# Variants of a minibinder against a bacterial nucleotide modification associated domain-containing protein

The starting design was a 74-residue minibinder that laid two helices and a strand against its target, a bacterial nucleotide modification associated domain-containing protein. None of the binders was made or assayed; all structures and binding effects are predictions.

Target sequence: MAVTLSRRAYEHARELINDGRFVFDERDAWSEHRPSAQQENEFIRLHGFVEYGRWYLGINDEKPEQTKGHYEFPYGDFSKVHRCGVVSAESRAGQYQHYDIESAVAHLHGMLDARKGAPAAKHAQPLPEERRAGPDIRRGDTIAVSAVHGPEHQAE

Starting design: QKSKSLDLSYEEKGKFPTIKATFNNFSKEQKEKVKKQIKEFYKYLEQFDKEGFDITPKELFLSIVYLLERRLKQ

Folding the sequences together gives this model.
Amino acid sequence: MAVTLSRRAYEHARELINDGRFVFDERDAWSEHRPSAQQENEFIRLHGFVEYGRWYLGINDEKPEQTKGHYEFPYGDFSKVHRCGVVSAESRAGQYQHYDIESAVAHLHGMLDARKGAPAAKHAQPLPEERRAGPDIRRGDTIAVSAVHGPEHQAE
Amino acid sequence: QKSKSLDLSYEEKGKFPTIKATFNNFSKEQKEKVKKQIKEFYKYLEQFDKEGFDITPKELFLSIVYLLERRLKQ
Repeated sequence: MAVTLSRRAYEHARELINDGRFVFDERDAWSEHRPSAQQENEFIRLHGFVEYGRWYLGINDEKPEQTKGHYEFPYGDFSKVHRCGVVSAESRAGQYQHYDIESAVAHLHGMLDARKGAPAAKHAQPLPEERRAGPDIRRGDTIAVSAVHGPEHQAE
Repeated sequence: QKSKSLDLSYEEKGKFPTIKATFNNFSKEQKEKVKKQIKEFYKYLEQFDKEGFDITPKELFLSIVYLLERRLKQ
């Protein structure tokens, strides 16, 4: 696979979301909000491919850097992150088994949904919650997977 | 005939939540695959922490929910 995660674009998307620069639109609305080819070309003309690439979570090394084909997996409209764009990128990354991109986009999606209904909130307040599975939870099919934080994690 | 389902929840007992997963009609191999996917996702998040990005427990949980939703549909 020649397509890999753009860490620069991922960091840019996180910064935008943290700054409240996002739109919480319907999950299937991306065709209505994605930039047109003309808008892409105009953005490149004004800002160059370095800035253009910050809007695409995937880099295709089989294509030249000075082409649009080098940059894949859009997530926004050159101004704001769109939830529908994140959902679309997530689906496409999973379909093509780009697990690094899929993981990054899943994180962006979680950031957006954590802010649902409060786009100007300074703090996302974590709330304790526990949900039980349906009627079969007591049959031994339940496992726990924890995030390990601290020195027990080995550096790779 | 039974459809597969995966119910997720979390508990906040420290800095990072514990994710609880309940598997219905999953084989042993499928359960291990999901566990591995969650652990691999945590490895990516630990890399993000090393680079100085804050990730809240709620963001972490919802991210895992969306990751698994996608992967279980495949």

The binder's second strand paired with a target strand, forming backbone hydrogen bonds to target Asp141, Ile143 and Val145. Its first helix packed against that strand and reached target Asp100 and Ser103. The following loop lay along the target helix bearing Arg7, Tyr10 and Arg14, while the second helix covered the helical surface from target Tyr99 to Arg115. Each variant was compared with the reference, the best design up to that point.

## 1. F48M

With F48M, predicted affinity fell. Binder Phe48, in the loop between the helices, had rested against target Tyr10, and the methionine variant could not be placed reliably on the target. A flexible thioether probably substitutes poorly for a flat ring beside tyrosine. The starting design remained the reference.

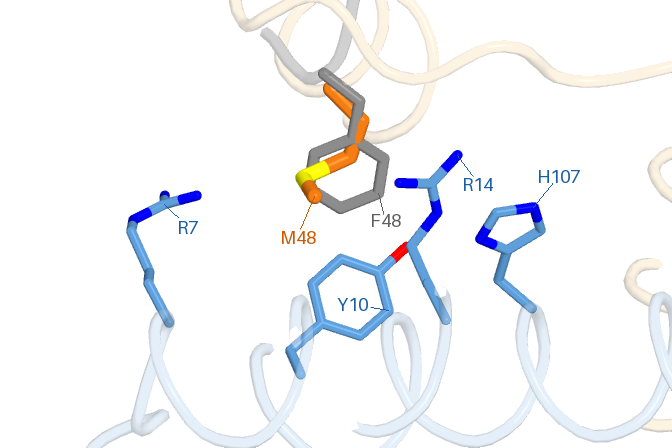
F48M beside target Arg7, Tyr10, Arg14 and His107, with the old side chain in gray, the new one in orange and target residues in blue. Dashes in these pictures mark polar contacts in a single prediction; the text follows the consensus of the predictions, so the two can differ.

## 2. K15R and L67R

The modelled interface deteriorated sharply with K15R and L67R. Binder Lys15, in a loop, had no stable target contact, whereas Leu67 in the second helix lay against target Glu102. The variant had no well-defined binding mode. Arginine might have paired with the glutamate, but its length and charge may not fit the leucine's space. Neither mutation was examined alone, and both were dropped.

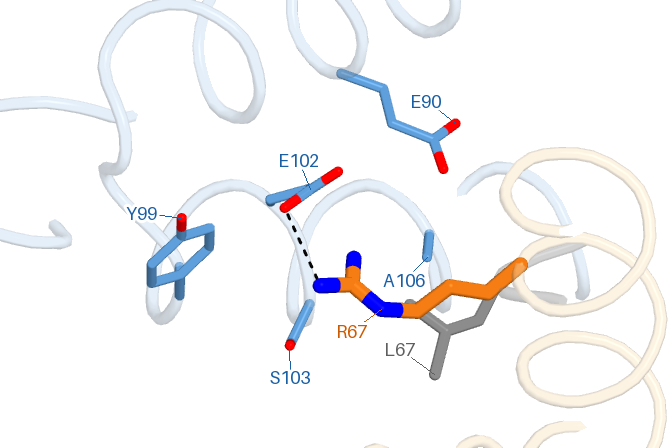
L67R among target Glu90, Tyr99, Glu102, Ser103 and Ala106.

## 3. I19L and F41L

Combining I19L with F41L lowered predicted affinity. Binder Ile19 had paired through its backbone with target Val145, and Phe41 in the first helix had packed against target Ser103. The variant's placement was uncertain. Leucine favors strands less than isoleucine and offers less surface than phenylalanine, so either mutation could have contributed. Neither was kept.

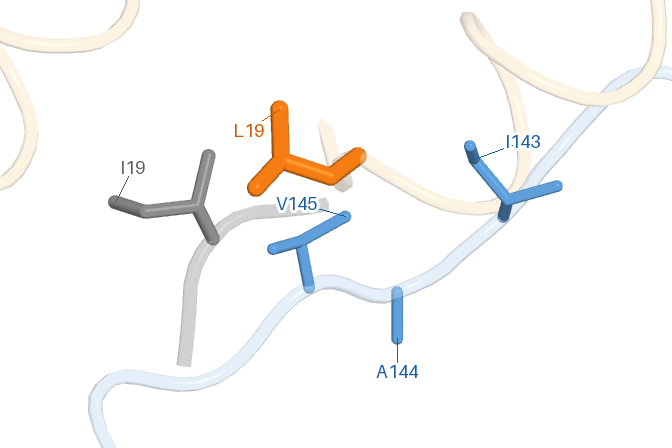
I19L near target Ile143, Ala144 and Val145, with the variant laid onto the earlier design's pose.

## 4. L8K and F48A

Predicted affinity fell steeply for the variant carrying L8K and F48A, which was discarded. Binder Leu8, in the first strand, had made no consistent target contact, while alanine at position 48 removed the ring that met target Tyr10. No dependable pose emerged. The result agrees with F48M in suggesting that the ring matters, although lysine at position 8 may also have disturbed the binder's fold.

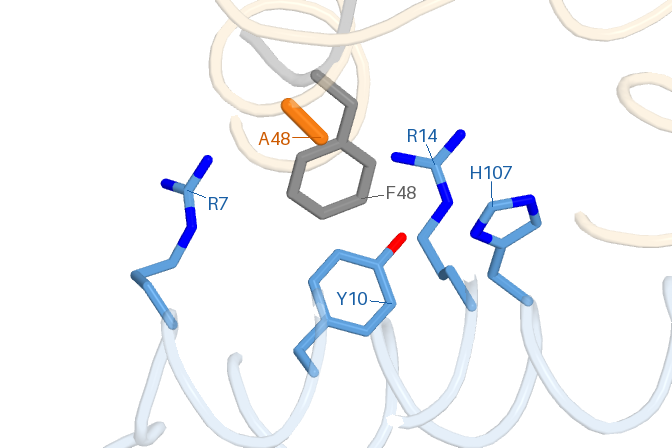
F48A superimposed on the earlier design's pose, with target Arg7, Tyr10, Arg14 and His107.

## 5. L62M

L62M left predicted affinity essentially unchanged. In the binder's second helix, Leu62 had touched target Gly110, Asp113 and Ala114; methionine retained Gly110 and Asp113. The binder moved, and its Arg70 lost a salt bridge to target Glu90. This patch appears to accept either hydrophobic side chain, and the reference kept leucine.

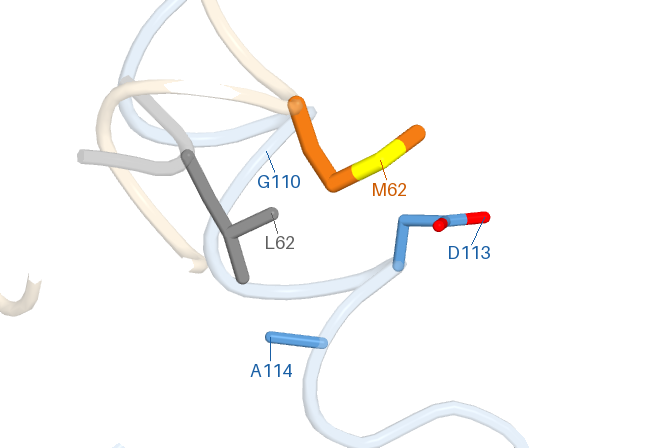
L62M against target Gly110, Asp113 and Ala114.

## 6. I19V

The modelled interface deteriorated with I19V. Binder Ile19 had formed a backbone hydrogen bond with target Val145, but the variant adopted no reliable pose. Valine suits strands and has the same backbone groups, so that bond does not explain the loss. Isoleucine's extra carbon may support packing that positions the strand. Ile19 was retained.

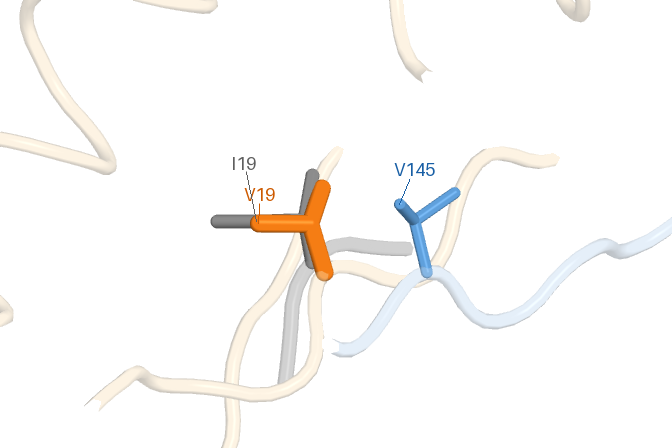
I19V next to target Val145.

## 7. F23R

F23R brought a fall in predicted affinity and was not adopted. Binder Phe23, in the second strand, had combined backbone pairing to target Asp141 with packing against target Ile143. With arginine, the complex was poorly defined. Despite the nearby aspartate, this position seems better served by a nonpolar group covering the isoleucine than by a positive charge.

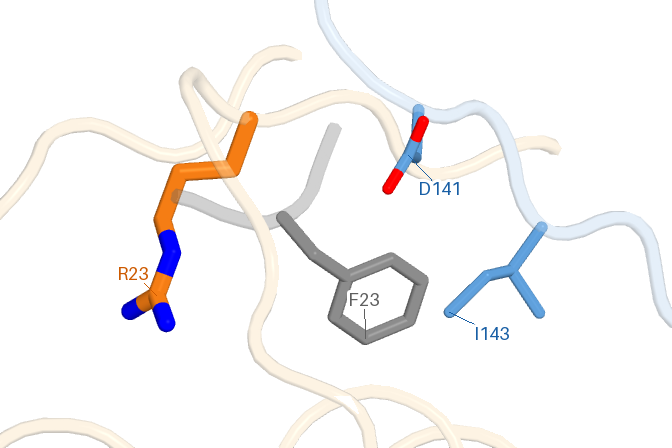
F23R with target Asp141 and Ile143.

## 8. F16I

After F16I, predicted affinity stayed about level. Binder Phe16 had reached from a loop to target Ala147, whereas isoleucine found no lasting partner. The pose changed, and binder Tyr42 also lost contact with that alanine. Packing there thus seemed dispensable in this background, and the reference stayed as it was.

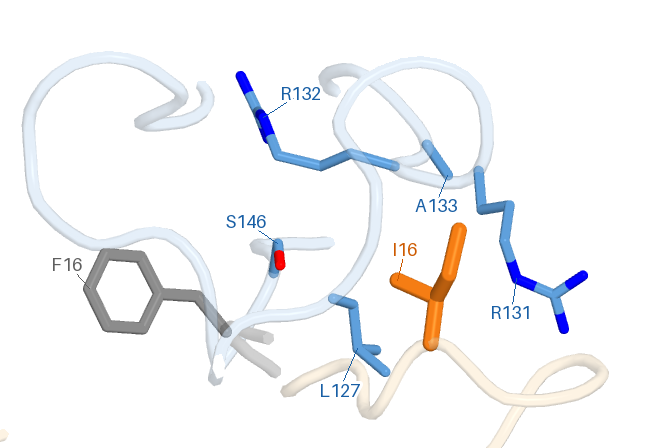
F16I with target Leu127, Arg131, Arg132, Ala133 and Ser146, the old binder laid onto the new pose.

## 9. K50F

Predicted affinity rose markedly with K50F. Binder Lys50, in the loop between the helices, had not engaged the target consistently; phenylalanine packed against target Arg14 and His107. An aromatic ring can lie against guanidinium and imidazole groups, whereas lysine would tend to be repelled by arginine, which plausibly explains the gain.

Binder Tyr44 also gained hydrogen bonds to the backbone of target Asp100 and Ala104 and packed against the latter, while binder Leu67 lost contact with target Glu102. This variant became the reference.

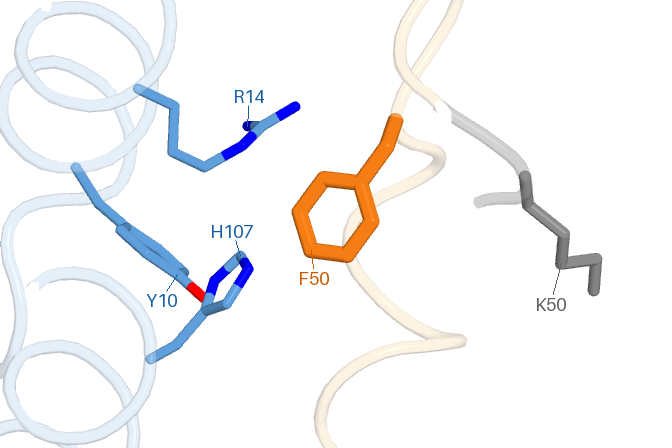
K50F with target Tyr10, Arg14 and His107, the old binder superimposed on the new pose.

## 10. Q47E

Q47E caused the modelled interface to deteriorate severely. Binder Gln47, at the end of the first helix, had only grazed target Arg7, and glutamate made no persistent contact despite its complementary charge. Binder Phe50 lost target His107 and binder Phe61 lost target Arg131, although binder Lys39, Phe53 and Leu67 gained packing. These changes do not readily explain so large an effect. Gln47 stayed in the reference.

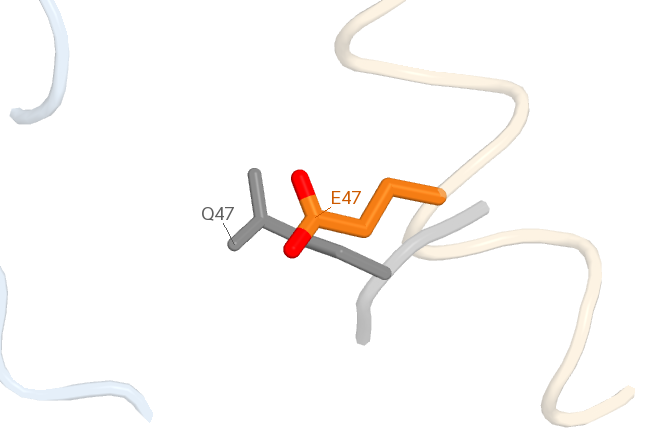
Q47E, with no target residue close enough to be drawn.

## 11. Y44F and F53E

Together, Y44F and F53E improved the modelled interface. Without the hydroxyl, binder residue 44 in the first helix gave up its hydrogen bonds to the target backbone, but it kept its packing against target Asp100, Ser103 and Ala104 and added Leu5 and Tyr10. In the binder's loop, Phe53 had only brushed target Asn18, whereas Glu53 formed a salt bridge with target Arg14.

The binder repositioned, and its Phe61 lost target Arg131. Both fuller burial of the ring and the new charge pair could have helped, but their contributions were not separated. Both mutations were carried forward.

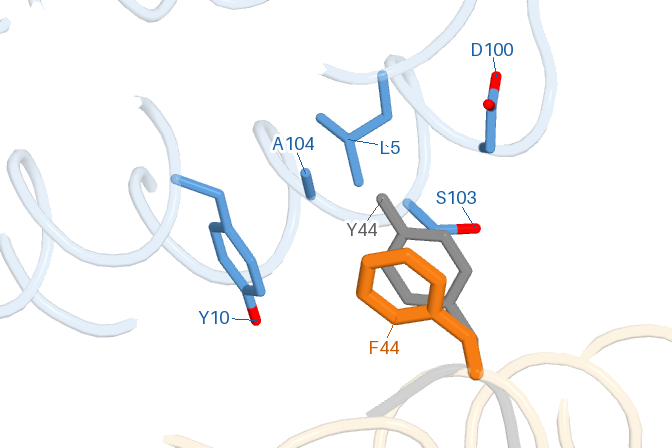
Y44F among target Leu5, Tyr10, Asp100, Ser103 and Ala104, with the old binder laid onto the new pose.

## 12. K35Q

K35Q made little difference to predicted affinity. In the reference, Lys35 of the binder's first helix touched target Gly140 and hydrogen-bonded to its backbone. Glutamine held no regular contact, and the pose shifted. The lysine's interactions therefore appeared to contribute little. The reference was unchanged.

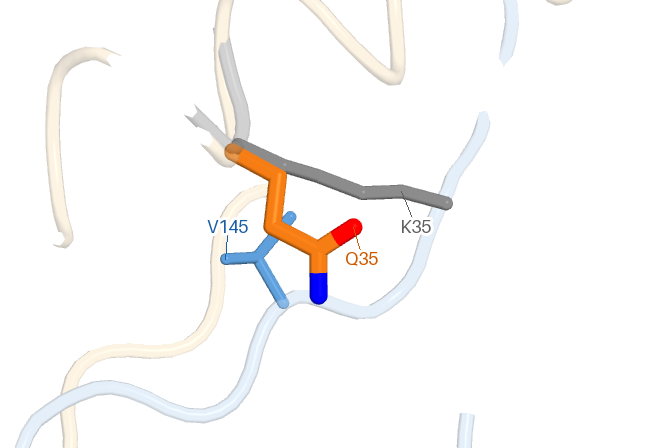
K35Q near target Val145, with the old binder overlaid on the new pose.

## 13. K35V

With K35V, predicted affinity rose. Binder residue 35 exchanged its contacts with target Gly140 for packing against target Ile143 and Val145. Since glutamine had been neutral, the benefit probably came from matching the nonpolar face of this strand rather than simply removing a charge.

In the adjusted pose, binder Thr18 met target Ala144 and binder Ser63 bonded to the backbone of target Ala106, while binder Leu62 and Arg71 lost target Gly110 and Tyr99, respectively. Val35 entered the reference.

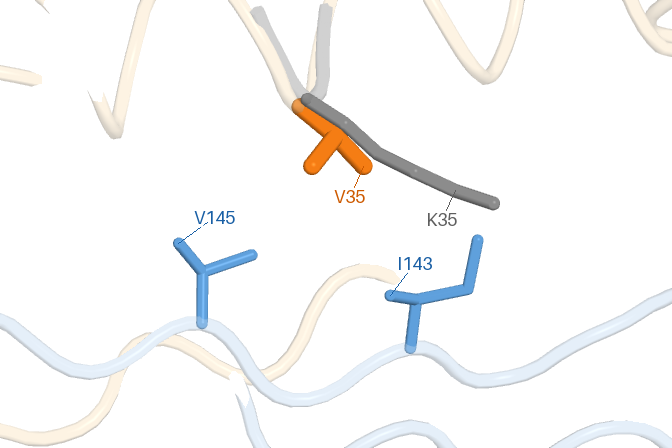
K35V with target Ile143 and Val145, the old binder laid onto the new pose.

## 14. I38L

A large fall in predicted affinity followed I38L. Binder Ile38, in the first helix, had packed against target Val145, and leucine did not sustain a target contact. The binder moved, losing the backbone bond from its Ile19 to target Val145 and the packing of its Phe16 and Thr18. New contacts along the second helix did not compensate. Isoleucine's branching may help seat the target strand for pairing, and it was retained.

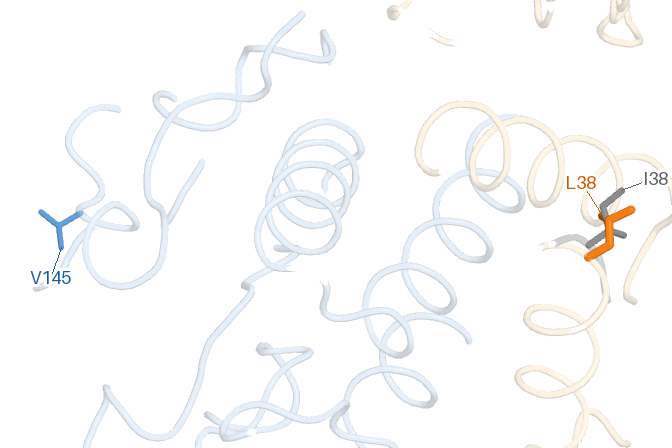
I38L beside target Val145.

## 15. E59D

The modelled interface was about as good with E59D as without it. Like Glu59 in the binder's second helix, aspartate contacted target Met111 and formed a salt bridge with target Arg115, but it lacked the hydrogen bond to target His107. Binder Asp54 gained a backbone bond to target Arg115 and binder Leu62 regained target Gly110, while binder Glu53 lost a bond to target Asn18. Side-chain length seemed to matter little with the charge preserved. The reference kept glutamate.

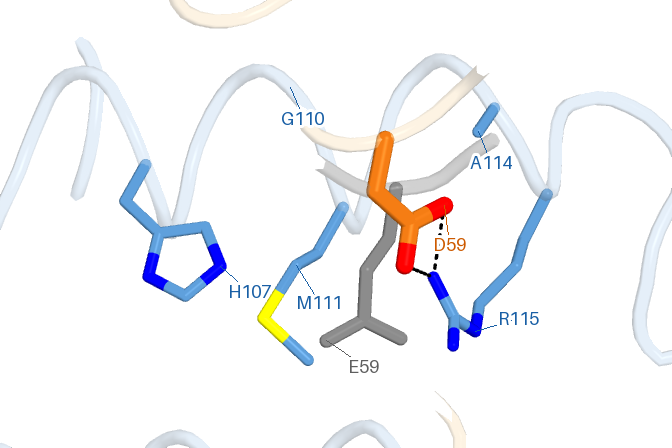
E59D with target His107, Gly110, Met111, Ala114 and Arg115.

## 16. Y42G

Y42G lowered predicted affinity and was not kept. Binder Tyr42, in the first helix, had covered target Ser146 and Ala147; glycine made only marginal contact with target Ala147 and Val148. The pose changed, and binder Phe16 lost target Ala147. Both the missing ring and glycine's tendency to destabilize helices could account for the decline.

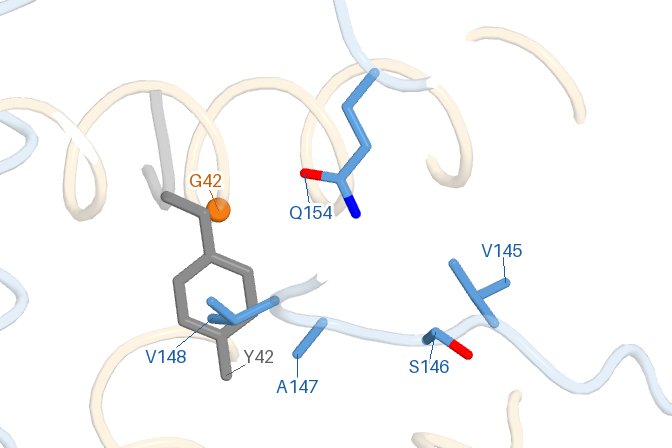
Y42G with target Val145, Ser146, Ala147, Val148 and Gln154.

## Final design and target preferences

The best design was variant 13, which carried K35V, Y44F, K50F and F53E. Its interface was confidently modelled, and its predicted affinity was far above that of the starting design.

Final design: QKSKSLDLSYEEKGKFPTIKATFNNFSKEQKEKVVKQIKEFYKFLEQFDFEGEDITPKELFLSIVYLLERRLKQ

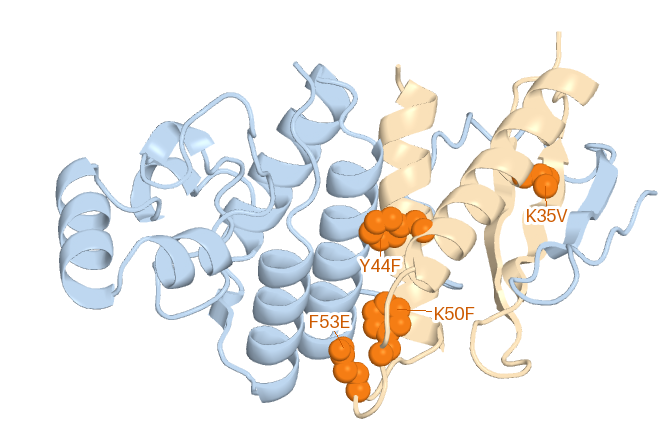
The final complex, with the target in pale blue, the binder in pale orange and side chains that differ from the start as orange spheres.

Along the target strand from Asp141 to Val145, the predictions favor backbone pairing supported by closely fitted nonpolar side chains. In the binder, these are isoleucine at 19 and 38, phenylalanine at 23 and valine at 35, with Tyr42 covering the adjoining target loop.

Around target Tyr10, Arg14 and His107, they favor aromatic rings at binder positions 48 and 50, glutamine at 47, and Phe44 with Glu53, a combination assessed only as a pair. The binder's second helix allows some latitude: either acidic residue at 59 can face target Arg115, and either leucine or methionine serves at 62.

The predictions argue against arginine at binder position 23, glutamate at 47, glycine at 42 and loss of the ring at 48. Arginine at 67 and leucine at 41 are suspect, though each appeared only alongside another mutation. Even conservative replacements of binder Ile19 and Ile38 are disfavored, suggesting that shape matters near the target strand as well as hydrophobicity.